The starting design was an antibody Fv modelled against the UPF0201 protein AArcMg_3524. It sat across a largely acidic set of the target's strands and an adjoining loop, which it met with all three heavy-chain CDRs and the third light-chain CDR. All structures and binding effects described here were inferred by computation, and none was observed in an experiment.

Target sequence: MTGVYRVDVEITAPVFDTEVTSRVADAITSIFPNADLEESFGEIRGEAHSLEHFSELLHRQEILDTARGEFFSNREGDVFSFALKKQAAFEGRVNFSVGEPDELGEIAVRVRVDEPTLEAYVDQVAPPTEDGRPVEG

Starting design: VH: EVQLVQSGAEVKKPGESLKISCKGSGYSATIWNIGWVRQMPGKGLEWMGIISLGNSRTRYSPSFQGQVTISADKSITTAYLQWSSLKASDTAMYYCARWTFKMKKKILHWGQGTLVTVSS VL: DIVMTQTPLSSPVTLGQPASISCRSSQSLLNNDGKNRLYWLQQRPGQPPRLLIYEASNRASGVPDRFSGSGAGTDFTLKISRVEAEDVGVYYCMQKDPDSATFGGGTKVEIK

This is the structural model for those sequences.
Amino acid sequence: MTGVYRVDVEITAPVFDTEVTSRVADAITSIFPNADLEESFGEIRGEAHSLEHFSELLHRQEILDTARGEFFSNREGDVFSFALKKQAAFEGRVNFSVGEPDELGEIAVRVRVDEPTLEAYVDQVAPPTEDGRPVEG
Amino acid sequence: EVQLVQSGAEVKKPGESLKISCKGSGYSATIWNIGWVRQMPGKGLEWMGIISLGNSRTRYSPSFQGQVTISADKSITTAYLQWSSLKASDTAMYYCARWTFKMKKKILHWGQGTLVTVSS
Amino acid sequence: DIVMTQTPLSSPVTLGQPASISCRSSQSLLNNDGKNRLYWLQQRPGQPPRLLIYEASNRASGVPDRFSGSGAGTDFTLKISRVEAEDVGVYYCMQKDPDSATFGGGTKVEIK
């Protein structure tokens, strides 16, 4: 990553009675390995200050355009948000959840960008593509 | 790192009300779960209850249900422990605490404690 | 309700010698993920408690390797292989669920 960003990442996921807490936690950390996690009240909550590994997964899976679409369509001011399917996360993969949530819920993510701008940070995490390849910024 | 900073020591009389605080810095209010622990002079640790700062959901130890009120103000990342009418037996050190885990390691964060003295 | 019983209540020990603290729970602490929800805390005089051992046997960050935890189910042990002056304090076992906790009564370790 080039440049200095100040971001707060908030992660939440339900843990249903039929689920094993440590497996839901492992799914989250497979995508956000530096997250500080807590469990209570039937859910896991996480805090992180970087999306580096998440961005690596977006590049590897070649879903940068999809990710940009999700980030901007769920933007509110300096905050963007998205949801991830738990099933893919159990396998260490990113799959954006769109529409109705799965029966066991989703991994919800909120990102607040303090510096420099939301647009610049989104460009860092999920750069625009040309002919299916990321455009170098 | 993360810090939990508690309000200062209190000297009160029986029957008075009291509200003590536990404030965190550098946290998002929506992910906080703060527990309260009592330690009476010369005695062991007693778990009192827990609150989510994000939605104010609470759970009390059966021994403390109805004896204290746990509340929160997420706009300032603060949890509170409150008595409507103090008793001499409420004299104790009160700690707030937060459990987290990162990279499969468990981390327990403690406030510095608030000494409450209730005497005539 | 889970009851946590610690023995001994006091453990005077000669500097450099081992200490052993026992904790028994009224119910099994083995969770459905194969981990025991049992923790050991140290409280030095005048200080807040600190975590020593999590999930029965894992040392917390910064805890010296002279501390070790063992046991499963309902019976757990904390051992200090060679007690040092800085180890004086009260040790608690704790059962921890996501929304609750229960402490043992504590064991005072002191140099005789």
């Amino acid at each position: 990553m080039t440049g200095v960003y100040r971001v707060d990442v908030e992660i939440t996921a339900p843990v249903f009675d039929t689920e094993v807490t440590s497996r839901v936690a492992d799914a989250i950390t497979s995508i956000f390995p530096n997250a500080d996690l807590e469990e209570s009240f039937g859910e896991i909550r996480g805090e992180a200050h970087s999306l580096e590994h998440f961005s690596e997964l977006l590049h590897r899976q070649e879903i940068l355009d999809t990710a940009r679409g999700e980030f901007f369509s769920n933007r509110e001011g300096d905050v963007f948000s998205f949801a991830l399917k738990k099933q893919a996360a159990f396998e260490g993969r990113v799959n954006f959840s769109v529409g109705e949530p799965d029966e066991l819920g989703e991994i919800a993510v909120r990102v607040r960008v303090d510096e420099p701008t939301l647009e610049a940070y989104v460009d860092q995490v999920a750069p625009p593509t040309e002919d299916g390849r990321p455009v170098e910024g | 790192e993360v810090q939990l900073v508690q309000s200062g020591a209190e000297v009160k009389k029986p029957g008075e009300s009291l509200k003590i605080s536990c404030k965190g810095s550098g946290y998002s209010a929506t992910i906080w779960n703060i527990g309260w622990v009592r330690q009476m002079p010369g005695k062991g640790l007693e778990w009192m209850g827990i609150i989510s700062l994000g939605n104010s959901r609470t759970r009390y130890s059966p021994s403390f249900q109805g004896q204290v009120t746990i509340s929160a103000d997420k706009s300032i990342t603060t949890a509170y422990l409150q008595w409507s009418s103090l008793k001499a037996s409420d004299t104790a050190m009160y700690y707030c605490a937060r459990w987290t885990f990162k990279m499969k390691k468990k981390i327990l964060h403690w406030g510095q404690g608030t000494l409450v003295t209730v005497s005539s | 309700d889970i009851v946590m019983t610690q023995t001994p209540l006091s453990s005077p020990v000669t500097l450099g010698q081992p200490a052993s603290i026992s904790c028994r729970s009224s119910q099994s602490l083995l969770n459905n993920d194969g981990k025991n929800r049992l923790y050991w805390l140290q409280q030095r005089p005048g200080q807040p408690p600190r975590l020593l051992i999590y999930e029965a046997s894992n040392r917390a960050s910064g805890v010296p390797d002279r501390f070790s935890g063992s046991g499963a189910g309902t019976d757990f042990t904390l051992k200090i292989s060679r007690v040092e002056a800085e180890d004086v304090g009260v040790y608690y076992c704790m059962q921890k669920d996501p929304d609750s906790a229960t402490f043992g009564g504590g064991t005072k370790v002191e140099i005789k």

Residues are numbered sequentially along each chain, without an antibody numbering scheme. In CDR-H1, heavy-chain Thr30 and Ile31 lay against target Glu10 and Arg45, while heavy-chain Asn33 hydrogen-bonded to target Glu38 and Ser40. In CDR-H3, heavy-chain Arg98 formed a salt bridge with the same glutamate, and heavy-chain Phe101 rested on target Ala25, Leu37 and Glu38, pairing its backbone with that of the leucine. Target Phe41 was enclosed by heavy-chain Ser52 and Arg57 and light-chain Asp99.

With light-chain P98Y, the binder was predicted to rank far below the starting design. The proline, in CDR-L3, had rested against target Glu39, whereas the tyrosine variant could not be placed on the target with confidence. A large aromatic ring may have lacked room there, and losing the proline may also have loosened the loop. The starting design remained the current lead.

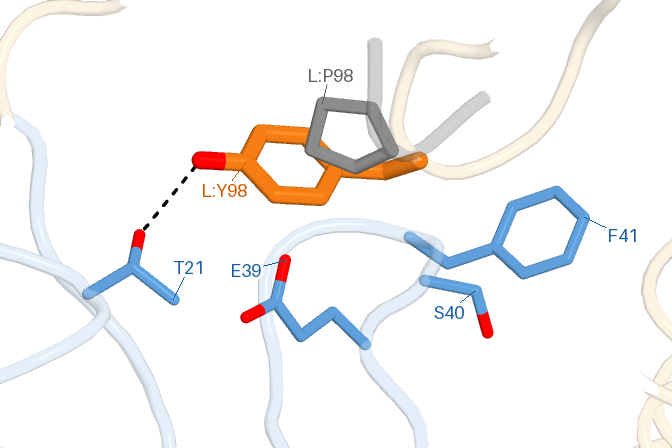
Light-chain P98Y is shown near target Glu39, Ser40 and Phe41, with the old side chain in gray, the new one in orange and target residues in blue. The close-ups each come from a single predicted structure, whose polar contacts are dashed; the text goes by what most predictions agree on, which may be fewer bonds.

Where heavy-chain Y27N, S28R and R98S were made together, computed affinity fell steeply, and no reliable pose emerged. Heavy-chain Tyr27 and Ser28 had only grazed the target around Glu47, but heavy-chain Arg98 had paired its charge with target Glu38. Serine is too short and too neutral to do that job, which makes it a plausible cause, although the three edits were not separated.

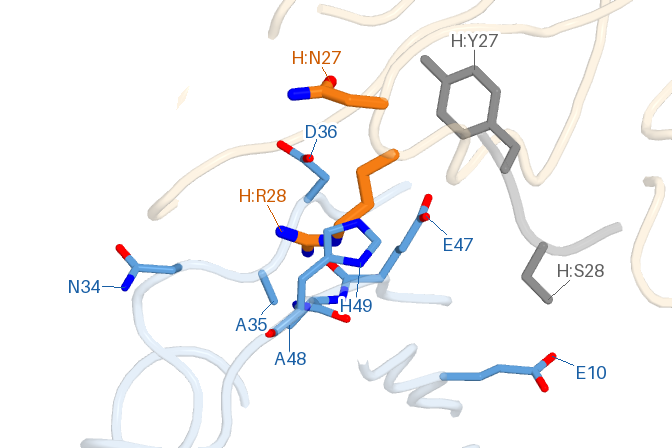
Heavy-chain S28R and Y27N are shown near target Glu10, Glu47 and His49, with the variant laid onto the earlier design's pose.

When the binder carried heavy-chain Y27I and R57K with light-chain R37L, its expected affinity held about steady. Heavy-chain Ile27 settled against target His49, and heavy-chain Lys57 stayed on target Phe41 but lacked the arginine's hydrogen bond to its backbone. Light-chain Leu37 gave up a faint contact with target Glu39. Elsewhere, light-chain Asp33 reached target Val20, while heavy-chain contacts with target Glu10 and Glu38 thinned. Gains and losses may have cancelled, and the edits were not carried forward.

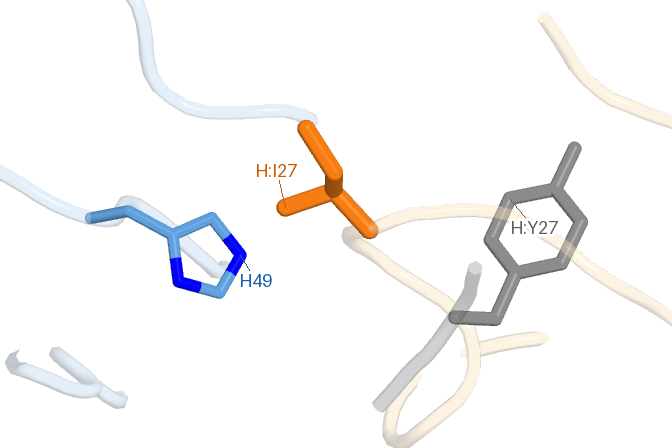
Heavy-chain Y27I is shown beside target His49, with the old binder laid onto the new pose.

After heavy-chain T30D and N55E and light-chain D99I, the binder showed a large predicted loss in affinity and had no dependable placement. Heavy-chain Thr30 had hydrogen-bonded to target Glu10, so an aspartate there would probably face a like charge. Light-chain Asp99 had bonded to the backbone of target Phe41, which an isoleucine side chain cannot do, and heavy-chain Asn55 had merely brushed target Arg45. Any of the three could have contributed.

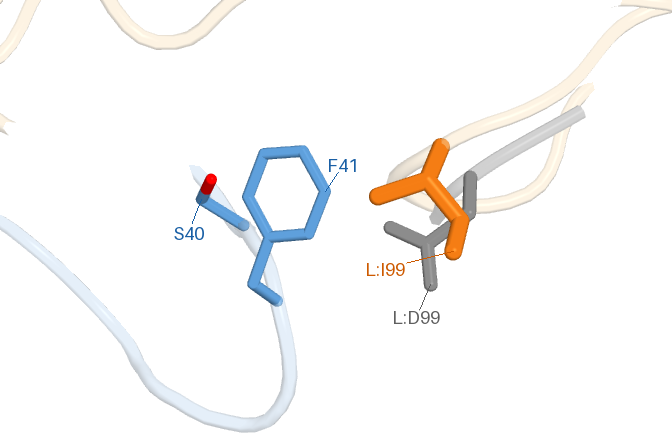
Light-chain D99I is shown with target Ser40 and Phe41.

With heavy-chain N33H, the binder was expected to rank below the current lead. Histidine kept the hydrogen bonds to target Glu38 and pressed against target Glu38, Ser40 and Phe41, but the bond to the serine disappeared. Heavy-chain Ile31 also drew away from target Gly46, and heavy-chain Phe101 from target Glu38. The ring seems to have been a poorer fit than the compact amide that had bridged two polar partners.

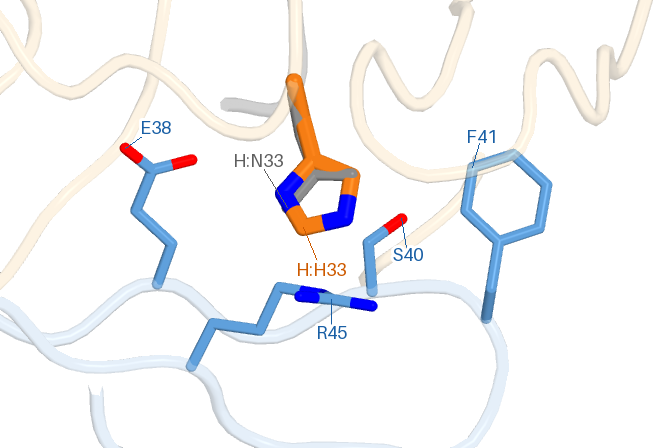
Heavy-chain N33H is shown among target Glu38, Ser40, Phe41 and Arg45.

Where heavy-chain S28H and I31N were combined with light-chain D33V, modelled affinity dropped sharply, leaving the binding mode uncertain. Heavy-chain Ile31 had lain across target Glu10, Arg45, Gly46 and Glu47. Such charged side chains have nonpolar stems, which asparagine would probably cover less well. Heavy-chain Ser28 had been peripheral, as had light-chain Asp33 near target Val20 and Ser22, but their share in the loss could not be excluded.

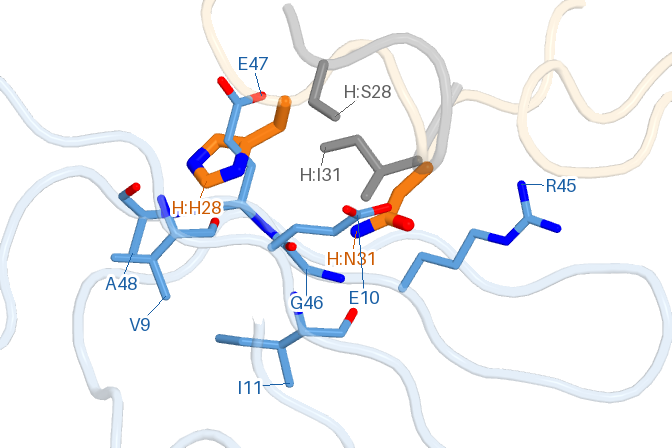
Heavy-chain I31N and S28H are shown near target Glu10, Arg45, Gly46 and Glu47, with the variant laid onto the earlier design's pose.

When the binder carried heavy-chain I31Y, N33G and R57H, its predicted affinity fell far below that of the current lead. No trustworthy complex was obtained, so only the former contacts offer clues. The edits enlarged the side chain lying by target Glu10 and Arg45, removed the amide bonded to target Glu38 and Ser40, and shortened the residue reaching the backbone of target Phe41. Their individual costs remained unknown.

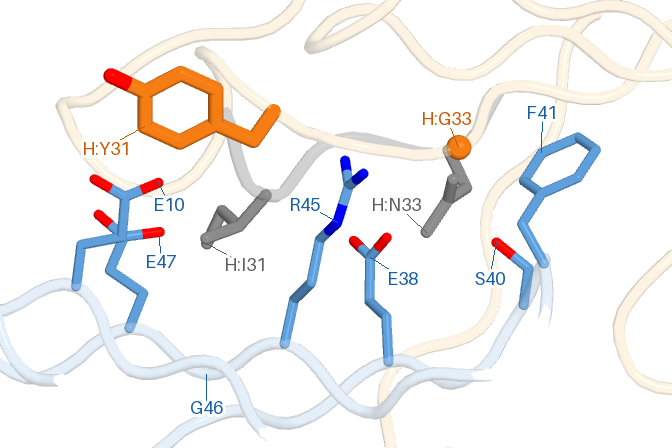
Heavy-chain I31Y and N33G are shown near target Glu10, Glu38, Ser40 and Arg45, with the variant laid onto the earlier design's pose.

After heavy-chain I31P alone, the binder showed a large loss in computed affinity and no longer docked convincingly. Proline restricts the backbone and lacks an amide hydrogen, so it may have distorted CDR-H1 as well as withdrawing the isoleucine's contact with target Glu10 and Arg45 through Glu47. The position was evidently sensitive on its own, whether through loop shape or through packing.

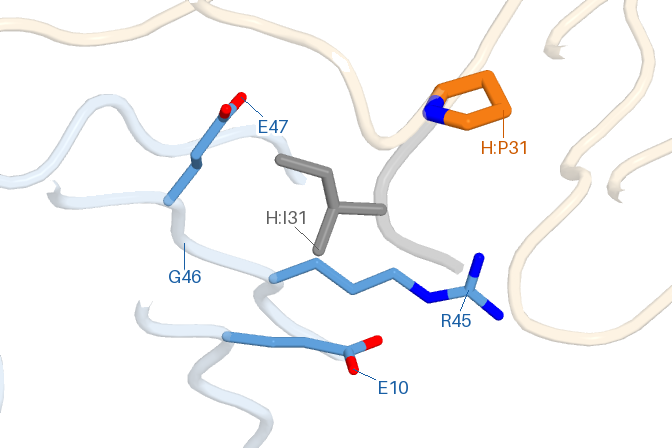
Heavy-chain I31P is shown near target Glu10, Arg45, Gly46 and Glu47, with the variant laid onto the earlier design's pose.

With heavy-chain I31M, N33T and T100P, the binder was predicted to rank well below the current lead, by a wide margin and without a settled pose. Heavy-chain Asn33 and Thr100 had both engaged target Glu38, so a shorter polar side chain in one loop and a proline in the other may have disturbed that site from two directions. Methionine kept heavy-chain position 31 hydrophobic, but its effect could not be read separately.

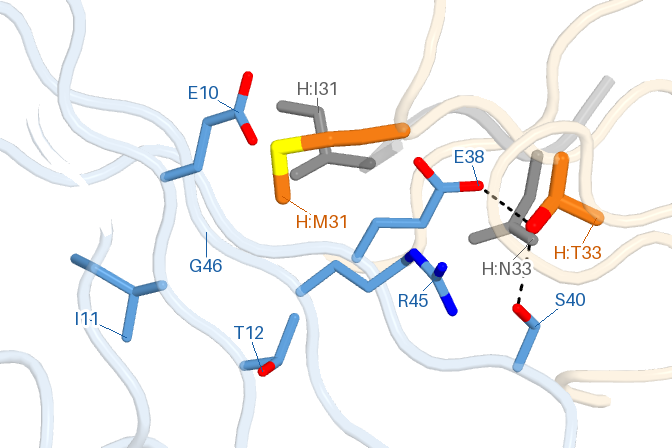
Heavy-chain I31M and N33T are shown with target Glu10, Glu38, Ser40 and Arg45.

Where heavy-chain W99F was made, predicted affinity climbed, and this variant became the current lead. The CDR-H3 tryptophan had only skimmed target Leu37 and Glu38, and phenylalanine made just a glancing contact with the latter. The gains lay elsewhere: heavy-chain Arg59 met target Phe41, and heavy-chain Lys104 formed a salt bridge with target Asp26. The smaller ring may have let the surrounding loops seat more favorably.

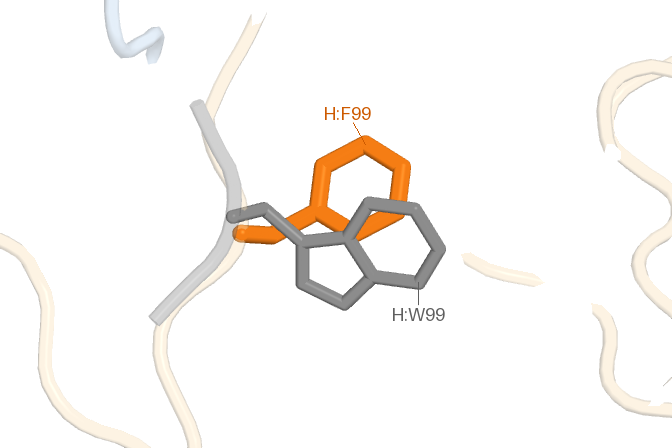
Heavy-chain W99F is shown with no target residue close enough to be drawn.

When that lead also carried light-chain N32Y, its expected affinity fell steeply. The CDR-L1 asparagine had lightly touched target Glu19 and Val20. Tyrosine made firmer contact with the valine, but the binder shifted, parting heavy-chain Arg59 from target Phe41 and loosening the fit of heavy-chain Arg98 and Thr100 against target Glu38. Bulk at the rim apparently cost more at the centre than it gained locally, and the edit was dropped.

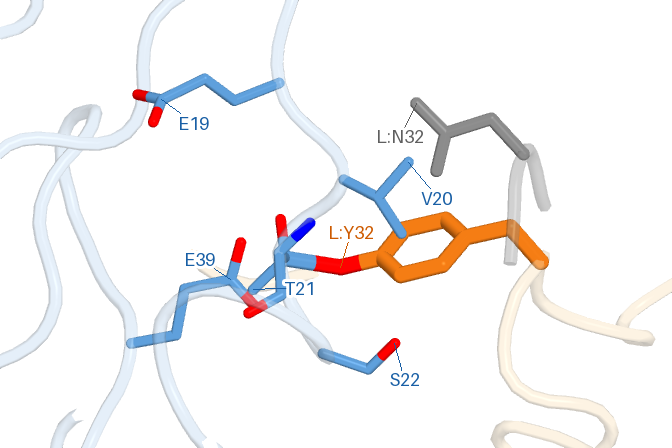
Light-chain N32Y is shown near target Glu19, Val20, Thr21 and Ser22.

After heavy-chain N55W, the binder showed a large modelled loss in affinity relative to the current lead. The CDR-H2 asparagine had been at the limit of contact with target Glu43 and Arg45, and the variant could not be positioned reliably. Such slight contacts do not explain the loss, though there may have been no room for an indole beside these charged residues.

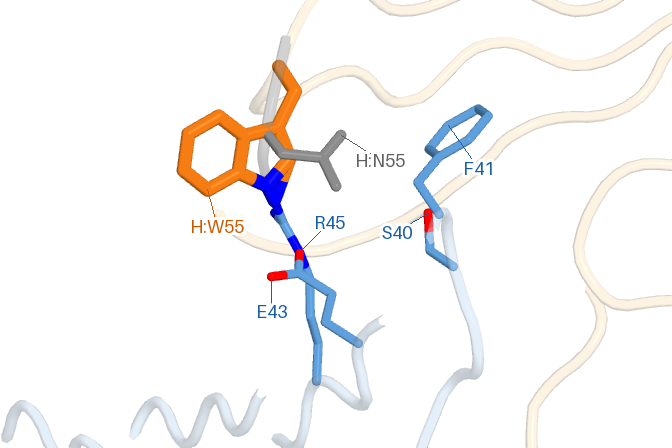
Heavy-chain N55W is shown with target Ser40, Phe41, Glu43 and Arg45.

With light-chain P98V, the binder was computed to rank below the current lead. Valine retained the contact with target Glu39 and added target Ser40, and heavy-chain Asn33 fitted more closely against target Glu38. However, light-chain Asp99 lost its bond to the backbone of target Phe41, and heavy-chain Arg59 and Arg98 lost close contact with target Phe41 and Glu38, respectively. Together with the tyrosine result, this suggested that proline held CDR-L3 in a useful shape.

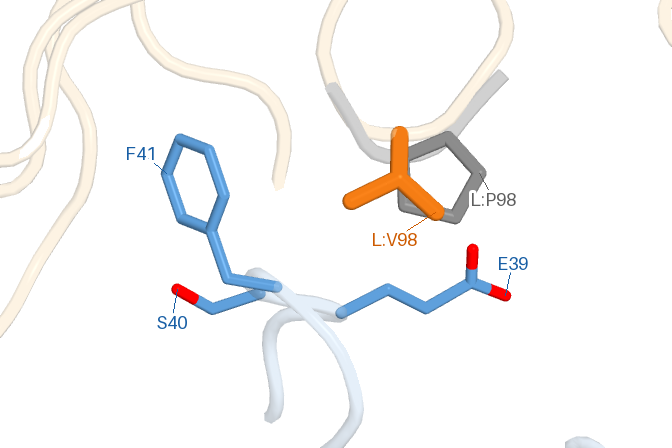
Light-chain P98V is shown with target Glu39, Ser40 and Phe41.

Where heavy-chain G54A was made, modelled affinity rose. Glycine in CDR-H2 had scarcely reached target Arg45, whereas alanine lay against it, with no other contact changing. The added methyl group probably filled a small gap beside the arginine and may also have steadied the loop. The current lead now carried heavy-chain W99F and G54A.

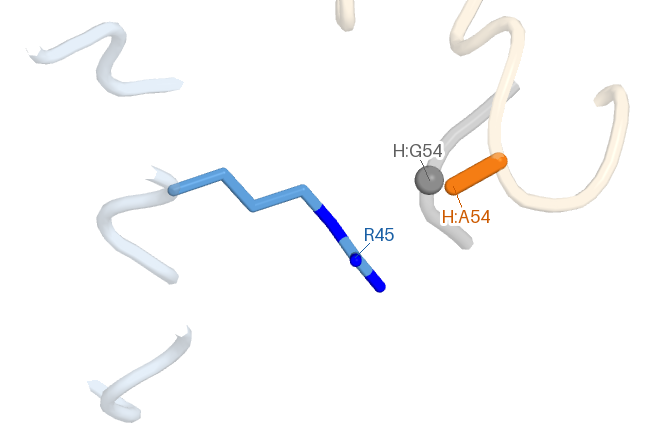
Heavy-chain G54A is shown beside target Arg45.

When the binder further carried heavy-chain T30S, K102G and M103T, its predicted affinity increased, and all three edits joined the current lead. Heavy-chain Thr30 by then had no stable contact, and serine only brushed target Glu10. In CDR-H3, Gly102 exchanged the lysine's contact with target Asn34 for a faint one with target Ala35, while Thr103 grazed target Thr29 and Pro33 where methionine had grazed Pro33 and Asn34. Farther off, heavy-chain Tyr27 came to rest on target Asp8 and Arg112 and hydrogen-bonded to target Arg110, although light-chain Arg37 lost a salt bridge with target Glu39. The smaller side chains may have allowed this adjustment, but none could be credited alone.

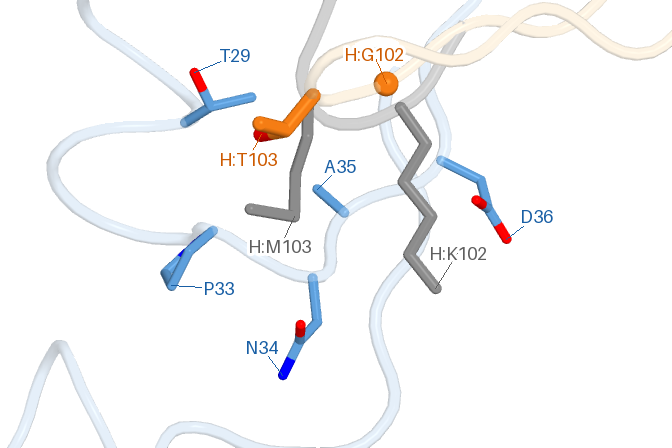
Heavy-chain K102G and M103T are shown near target Thr29, Pro33, Asn34 and Ala35.

After heavy-chain S52D, the binder showed a large loss in expected affinity, and the edit was not kept. Aspartate preserved the serine's contact with target Phe41 and gained a salt bridge with target Arg45, but it also brought a negative charge close to target Glu43. Heavy-chain Tyr27 lost its bond to target Arg110, and heavy-chain Arg57 its bond to the backbone of target Phe41. Repulsion and these losses probably outweighed both the salt bridge and new CDR-H1 contacts with target Glu10 and Arg45.

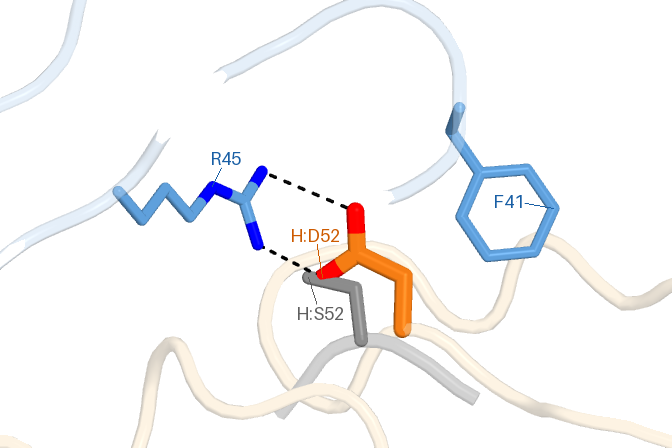
Heavy-chain S52D is shown with target Phe41 and Arg45.

The best design overall combined heavy-chain T30S, G54A, W99F, K102G and M103T with an unchanged light chain. It was predicted to bind far better than the starting design, and its interface was modelled with confidence.

Final design: VH: EVQLVQSGAEVKKPGESLKISCKGSGYSASIWNIGWVRQMPGKGLEWMGIISLANSRTRYSPSFQGQVTISADKSITTAYLQWSSLKASDTAMYYCARFTFGTKKKILHWGQGTLVTVSS VL: DIVMTQTPLSSPVTLGQPASISCRSSQSLLNNDGKNRLYWLQQRPGQPPRLLIYEASNRASGVPDRFSGSGAGTDFTLKISRVEAEDVGVYYCMQKDPDSATFGGGTKVEIK

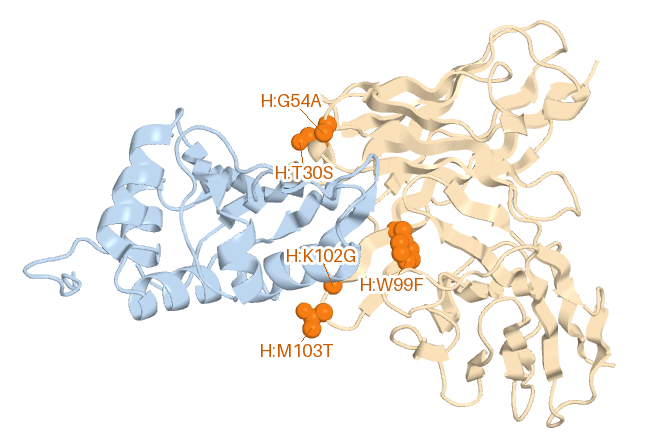
The whole final complex is shown with the target in pale blue, the binder in pale orange and the side chains that differ from the start as orange spheres.

The predictions favor a binder that holds the target's stretch from Leu37 to Phe41 from several sides. On the heavy chain, this means a compact amide at 33 and an arginine at 98 for target Glu38, with a phenylalanine at 101 pairing its backbone with target Leu37. Around target Phe41, they favor small, neutral heavy-chain Ser52, backbone hydrogen bonds from heavy-chain Arg57 and light-chain Asp99, and a proline at light-chain 98. Heavy-chain Ile31 and Ala54 supply modest hydrophobic groups for target Arg45, and heavy-chain Tyr27 extends the interface to target Asp8, Arg110 and Arg112. Several of these preferences rest on modelled contacts or combined edits alone. The predictions also favor phenylalanine over tryptophan at heavy-chain 99 and, as a group, smaller residues at heavy-chain 30, 102 and 103. They argue against large aromatic rings at heavy-chain 55 and light-chain 32 and 98, proline at heavy-chain 31, and an acid at heavy-chain 52 beside target Glu43, even where such a change adds a local contact.